# A minibinder against an MH1 domain from Spirurina

The binder covers a largely helical surface of the target, an MH1 domain-containing protein from Spirurina, together with some neighbouring loops. It is 66 residues long and presents two helices to this surface. All structures and outcomes described here are model predictions rather than laboratory measurements.

Target sequence: MSVHAVDSLVKKLKKKKVGQGTIEDLEFALANPGSHSKCVTIPRSLDGRLQVSHRKGLPHVIYCRVWRWPDLQSHHELKPLPDCLYPYDSKNQLICINPYHYQRIEPQVSNINCLQ

Starting binder sequence: RRRRSREIKRIAEEYERLVSLRQQIRRLARANGFGKNSRVYRRLDREVSEAIVRVIIRLLRILAND

A model of the two together, with the target as the first chain:
């Protein structure tokens, strides 16, 4: 469980002066996965990674793991949706960590999203 | 605070239980293949996934109101 990752994100979203997405926008996205939701951004670090506790990793992977896929292994499993304005692979100073702005690729044999 | 810390611990434990349950449901669904229980496993997966989301949102709200 990544309580530290969630706490870090809440602090960043409360303090940020630039970018998009509030804590309330993140709540909307998490509660309404089938609906269009806003980007929720944080500033990109120099190396593009985020330190949480004693671990360092790509922000969008960390939060996609927290919210959607606890078994997510690497960024190679993720693709941004076309509507995302601040995808991880852009040259923007901001990076979107809304987990519903990414789709998981290279799925297991059973695609759980397709089961519904 | 002491109440908040216990609440966060309880939420984290509930999250872990629900994720474990969803993994078990997904293992059973794979073993079922295209059998008659596919609708049941889809419904259970949906219900557990929705419960996980509610637990996560509760955590987010507690941390945001600090």
């Amino acid at each position: 469980m990544s309580v530290h990752a969630v706490d870090s994100l809440v602090k960043k979203l409360k303090k940020k002066k630039v970018g998009q997405g509030t804590i309330e926008d993140l709540e909307f996205a998490l509660a309404n996965p089938g609906s269009h939701s806003k980007c929720v951004t944080i500033p990109r670090s120099l190396d593009g990674r985020l330190q949480v506790s004693h671990r360092k990793g790509l922000p969008h992977v960390i939060y996609c793991r927290v919210w959607r896929w606890p078994d997510l292994q690497s960024h190679h499993e993720l693709k941004p949706l076309p509507d995302c304005l601040y995808p991880y692979d852009s040259k923007n100073q901001l990076i979107c960590i809304n987990p519903y702005h990414y789709q998981r690729i290279e799925p297991q044999v059973s695609n759980i999203n397709c089961l519904q | 605070r002491r109440r908040r810390s216990r609440e966060i611990k309880r939420i984290a434990e509930e999250y872990e239980r629900l994720v474990s349950l969803r993994q078990q449901i997904r293992r059973l669904a794979r073993a079922n293949g295209f059998g008659k229980n596919s609708r049941v496993y889809r419904r259970l997966d949906r219900e557990v996934s929705e419960a996980i989301v509610r637990v996560i949102i509760r955590l987010l709200r507690i941390l945001a109101n600090d």

Each step applies one or two binder edits to the working design, the best sequence so far, and is compared with it.

## Helical contacts and the binder's tip

Step 1 combines R61A in the second helix with D66E at the C-terminus. Computed binding goes down sharply. The binder's Arg61 had formed a salt bridge with target Glu27, while its Asp66 only grazed target Lys14. Alanine cannot pair with a carboxylate, which is a plausible cause, but the variant has no reliably predicted placement and the two edits cannot be separated.

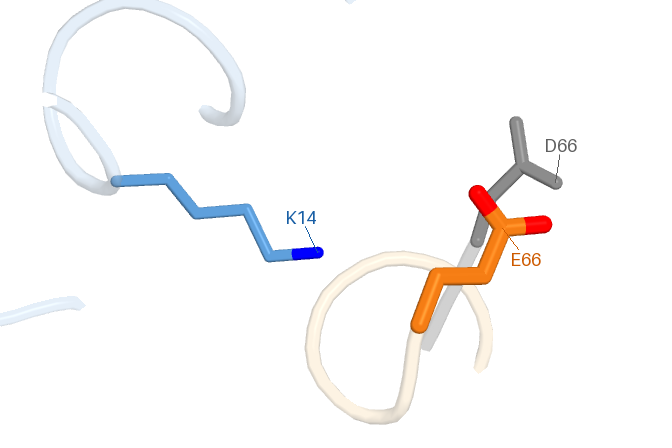
D66E near target Lys14, with the old side chain in gray, the new one in orange and target residues in blue. These views use one predicted model apiece and draw its polar contacts as dashes; the text follows the consensus of the predictions, so the two can differ.

In step 2, I8L and R30L, both in the first helix, make the design less likely to bind, by the model. Binder Ile8 had rested against target Val3, and binder Arg30 had no consistent partner. The model cannot place this variant with confidence, so the cause remains open.

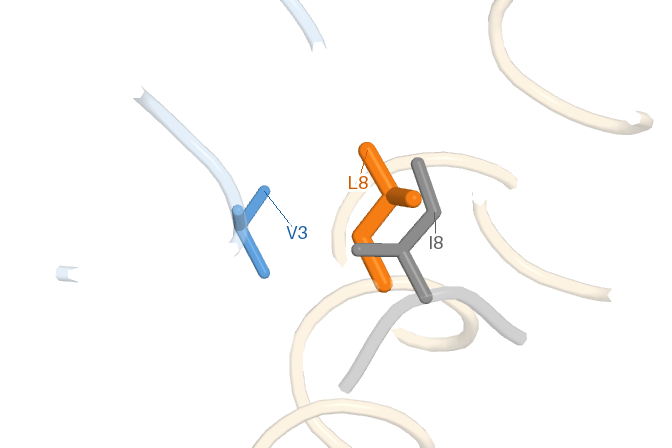
I8L beside target Val3.

Step 3 pairs R42K with I57V in the second helix, and computed binding falls. Binder Arg42 had lain against target Leu115, and binder Ile57 against target Ala31. Both replacements keep their chemical class but are smaller and might leave gaps, although the binding position is again too uncertain to check this.

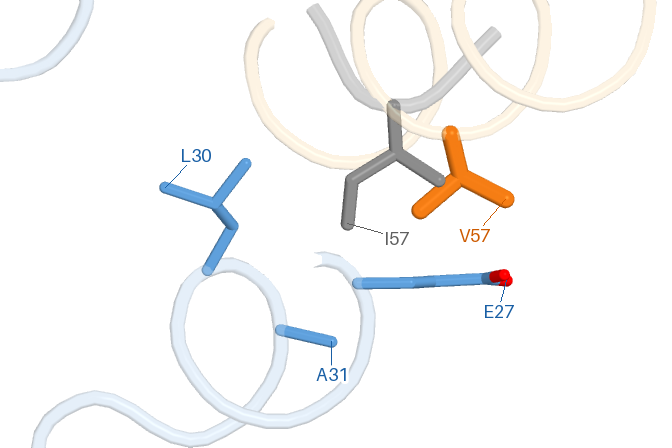
I57V with target Glu27, Leu30 and Ala31.

A12S and D66N, in step 4, leave computed binding about level. Before and after, binder position 12 in the first helix only brushes target Val3, and position 66 only brushes target Lys14. Binder Leu63 picks up a contact with target Val10, to no evident benefit.

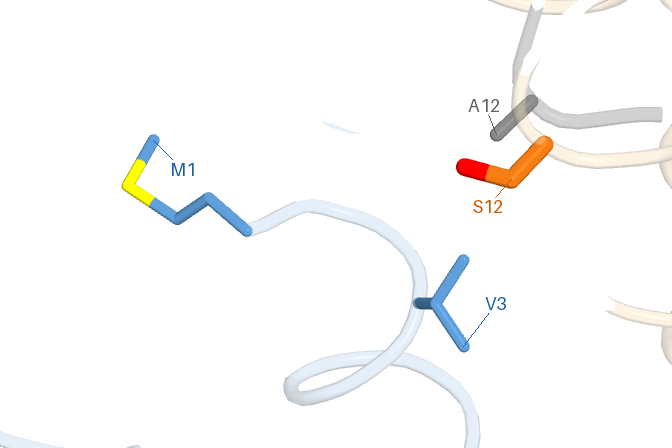
A12S near target Met1 and Val3.

Step 5 introduces I56M in the second helix, and the design is about as likely to bind as before, by the model. The flexible methionine lies against target Trp67 as the branched isoleucine did, so either nonpolar side chain appears to fit. Binder Leu59 also gains a contact with target Val3. The starting sequence remains the working design.

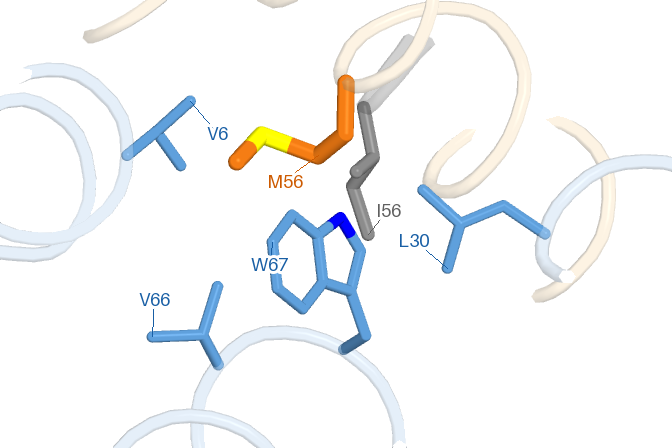
I56M among target Val6, Leu30, Val66 and Trp67.

## The target's Pro70 loop and its surroundings

With R22Y in the first helix, step 6 raises computed binding by a large margin. The binder's arginine had scarcely reached target Arg68, a residue of like charge. Tyrosine instead lies against target Pro70 and Asp71 and hydrogen-bonds to Asp71. An aromatic ring suits the nonpolar face of a proline, and a hydroxyl suits a carboxylate, so one side chain probably serves both.

Binder Arg26 now forms a salt bridge with Asp71 as well, though it comes close to the target's positive Arg104, and binder Leu59 meets target Val3. R22Y enters the working design.

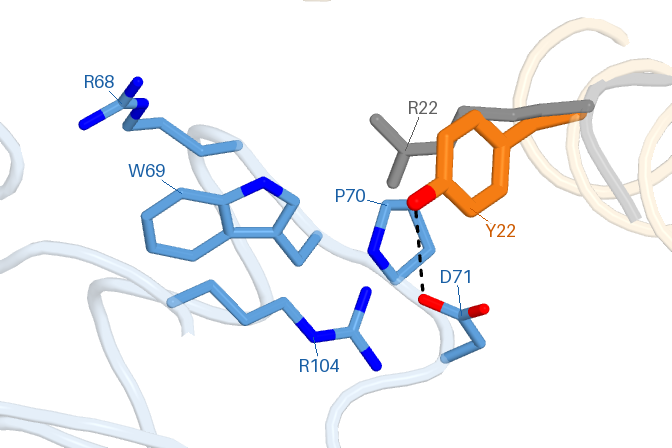
R22Y with target Arg68, Trp69, Pro70, Asp71 and Arg104, the old binder superimposed on the new pose.

Step 7 exchanges this residue for tryptophan, Y22W, and computed binding drops. The larger ring keeps contact with target Pro70 and Asp71 and extends to Trp69, while binder Leu60 gains target Val6. The hydrogen bond to Asp71 is lost, however, which suggests that it is worth more than the added surface.

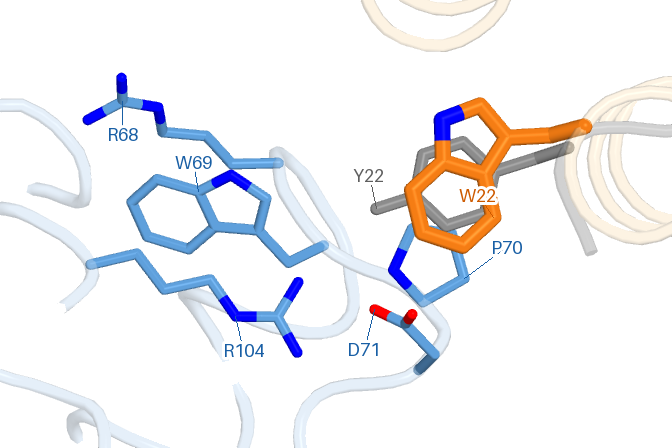
Y22W with target Arg68, Trp69, Pro70, Asp71 and Arg104.

Step 8 makes one edit in each helix, V19M and V53L. By the model, this design is far less likely to bind. Binder position 19 still touches target Pro70, and position 53 still touches target Leu30. Elsewhere, binder Tyr15 gains a hydrogen bond to target Ser2 and binder Leu60 reaches target Trp67, but binder Ile8 leaves target Val3 and Tyr22 loses its bond to Asp71. The extra bulk may disturb how the helices sit, although neither edit can be singled out.

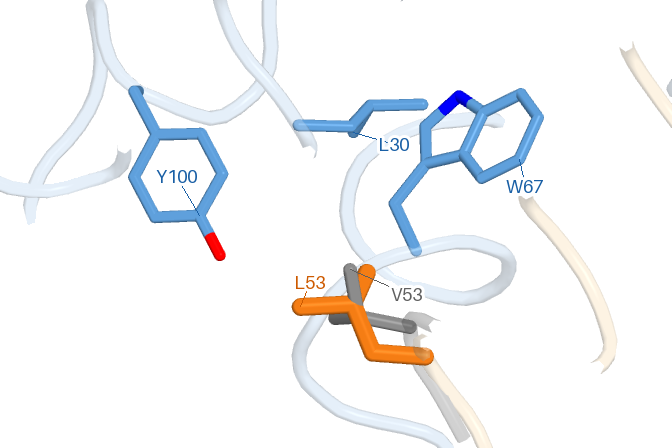
V53L with target Leu30, Trp67 and Tyr100.

F34I, in the loop between the binder's helices, is step 9 and makes little difference to computed binding. Neither side chain holds a lasting contact with the target. A salt bridge appears between binder Lys36 and target Glu106 without improving the outcome, and Phe34 stays.

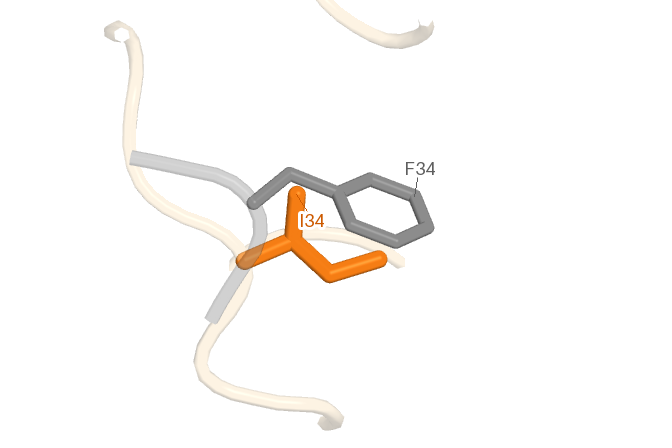
F34I, with no target residue near enough to be drawn.

## Contacts along both binder helices

In step 10, Q23M and I57R together send computed binding up. In the first helix, binder Gln23 had only skimmed target Pro70, whereas methionine settles against both Pro70 and Asp71. In the second, binder Ile57 had touched target Glu27, Leu30 and Ala31. Arginine keeps the Leu30 and Ala31 contacts, presumably through its hydrocarbon stem, and forms a salt bridge with Glu27. Binder Leu60 also reaches target Val6. Either edit could account for the gain, and both are carried forward.

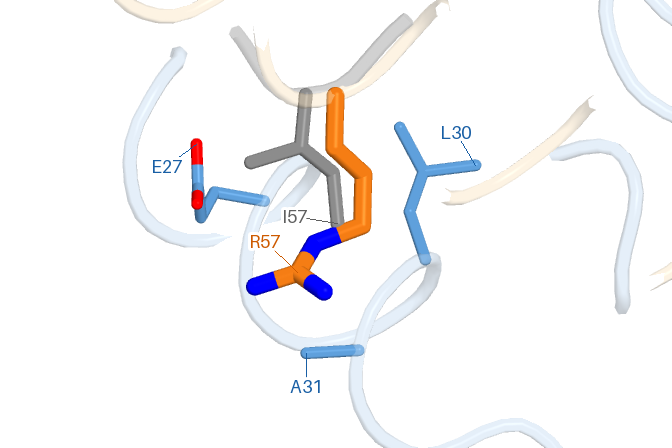
I57R with target Glu27, Leu30 and Ala31.

Step 11 applies Y22W to this updated working design, and the model rates it less likely to bind. As in step 7, tryptophan covers target Trp69, Pro70 and Asp71 but lacks the hydrogen bond. The same result in two backgrounds supports a role for the tyrosine hydroxyl.

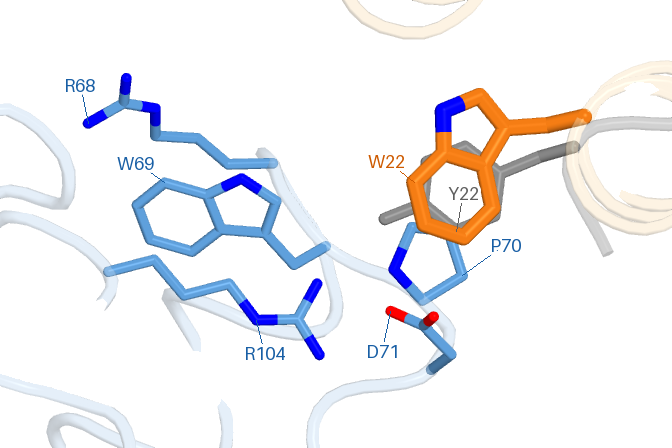
Y22W beside target Arg68, Trp69, Pro70, Asp71 and Arg104.

Near the end of the second helix, L63G lowers computed binding in step 12. The binder's leucine had covered target Val6 and Asp7. Glycine gives up these contacts, and binder Leu60 loses Val6 too. New hydrogen bonds, from the glycine backbone to target Lys14 and from binder Tyr15 to target Ser2, do not compensate. Lost nonpolar contact is the likely cause, and glycine also tends to weaken helices.

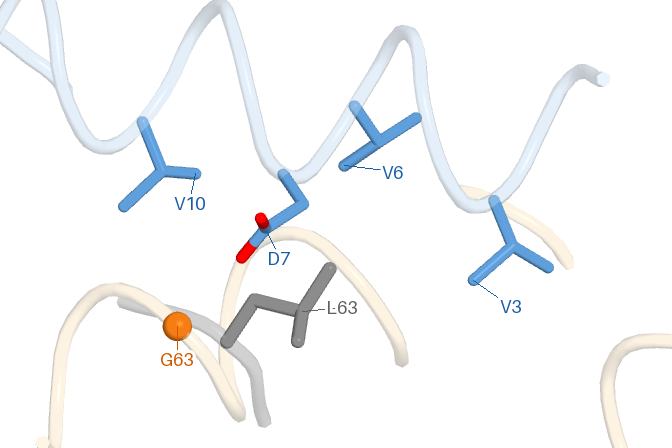
L63G with target Val3, Val6, Asp7 and Val10.

Step 13 changes two tyrosines in the first helix, Y15H and Y22F, and computed binding falls steeply. Binder Tyr15 had lain against target Ser2 and hydrogen-bonded to the backbone of target Val66, and the shorter histidine hardly reaches either. Phenylalanine at position 22 still meets target Pro70 and Asp71 but has no hydroxyl to bond with. A salt bridge from binder Lys36 to target Glu106 does not offset this. Both lost hydrogen bonds may matter, in unknown proportion.

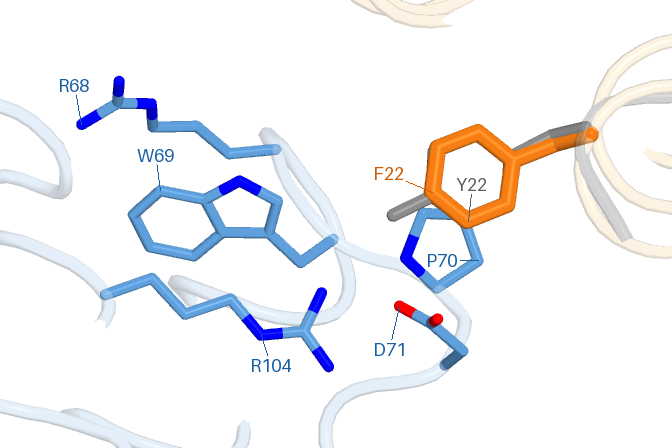
Y22F with target Arg68, Trp69, Pro70, Asp71 and Arg104.

Y22R and F34E, in step 14, leave the design much less likely to bind, by the model. Arginine retains none of the tyrosine's contacts, and glutamate abandons target Ile112, which binder Phe34 touches in the working design.

The whole binder shifts. Its Met23 leaves target Pro70 and Asp71, and its Tyr15 leaves target Ser2 and gains a bond to the backbone of target Trp67. Binder Val53 and Ile56 pick up target Ala31 and Leu30, respectively. Given step 6, losing Tyr22 could explain much of the decline, though F34E may contribute.

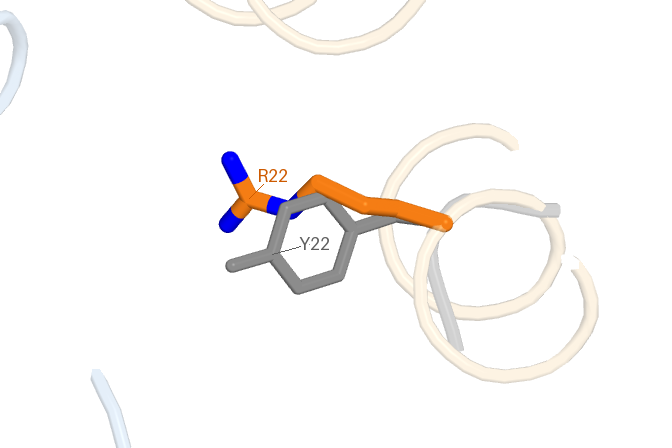
Y22R with the old binder superimposed on the new pose and no target residue near enough to be drawn.

## The binder's loop and the interface margins

Step 15 tests F34L alone, and computed binding holds roughly steady. Leucine loses the phenylalanine's contact with target Ile112, so that contact appears to contribute little. The working design keeps Phe34.

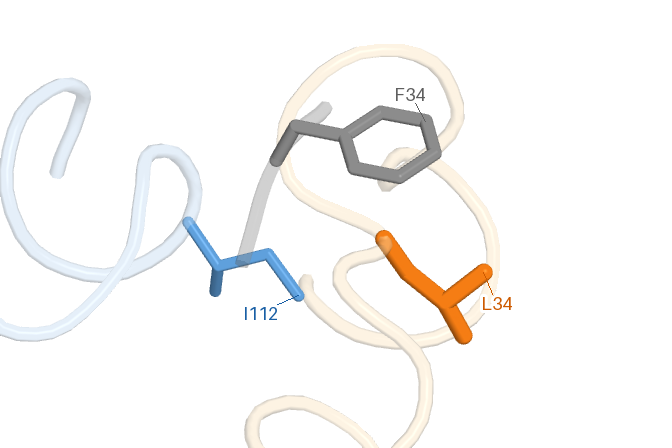
F34L near target Ile112.

In step 16, I56M with D66Q makes the design more likely to bind, by the model. Binder Ile56 had touched target Val66 and Trp67, and methionine keeps Trp67 while trading Val66 for Ser2. Binder Tyr15 gains a hydrogen bond to Ser2 as well. At the tip, where Asp66 had made only glancing contact with target Lys14, Gln66 hydrogen-bonds to it through its backbone.

I56M alone had little effect in step 5, which hints at a role for D66Q, but the background differs and credit cannot be assigned. Both edits join the working design.

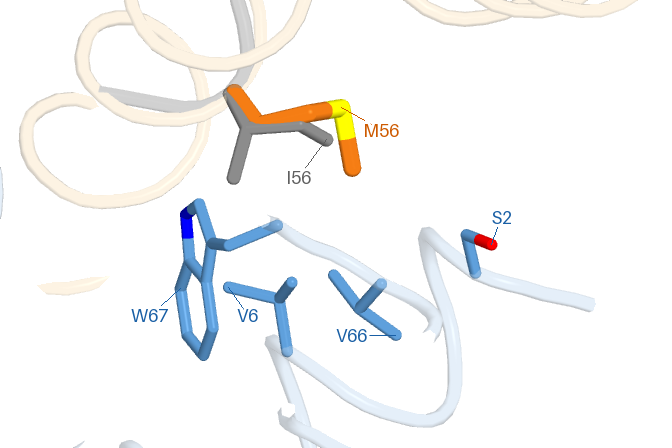
I56M with target Ser2, Val6, Val66 and Trp67.

Step 17 combines E13R in the first helix with K36V in the loop, leaving computed binding essentially unchanged. Neither binder position engages the target consistently, before or after, which probably explains why changes of charge are tolerated. These edits are not kept.

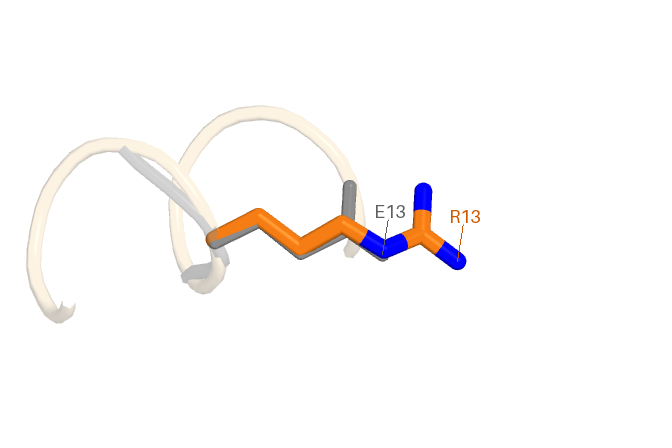
E13R, with no target residue near enough to be drawn.

## The resulting complex

The best design overall comes from step 16 and carries R22Y, Q23M, I56M, I57R and D66Q. By the model, it is far more likely to bind than the starting sequence, and its interface is predicted with confidence.

Final binder sequence: RRRRSREIKRIAEEYERLVSLYMQIRRLARANGFGKNSRVYRRLDREVSEAIVRVMRRLLRILANQ

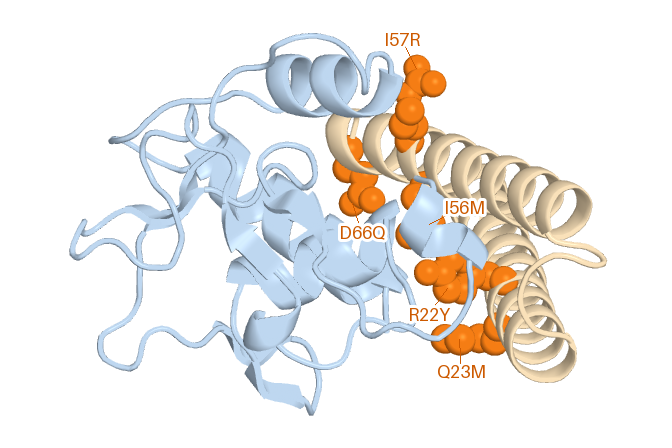
The final complex, with the target in pale blue, the binder in pale orange and side chains that differ from the start as orange spheres.

## What the predictions favor on this target

At the target's Pro70 and Asp71, the predictions favor a ring that also donates a hydrogen bond. Binder Tyr22 is the best-supported choice, outperforming both arginine and tryptophan in single edits. Nonpolar Val19 and Met23 flank it, and Arg26 pairs with target Asp71 and Glu106. Farther along this helix, Tyr15 is long enough to bond with target Ser2 and the Val66 backbone.

The target's helical face appears to suit aliphatic side chains. Binder Leu59, Leu60 and Leu63 gather around target Val6, while Val53 meets target Leu30 and Met56 meets target Trp67. Positive charge seems useful near target Glu27. Binder Arg61 supplies the salt bridge in the final model, where Arg57 rests on target Leu30 and Ala31 without the bridge seen in step 10. At the tip, the backbones of binder Ala64 and Gln66 engage target Lys14.

The predictions argue against tryptophan or arginine at binder position 22 and glycine at position 63. Evidence from paired edits also cautions against enlarging positions 19 and 53, shortening Tyr15 or removing the charge of Arg61. Binder positions 12, 13, 34 and 36 tolerate several of the substitutions tried but show no predicted gain from them.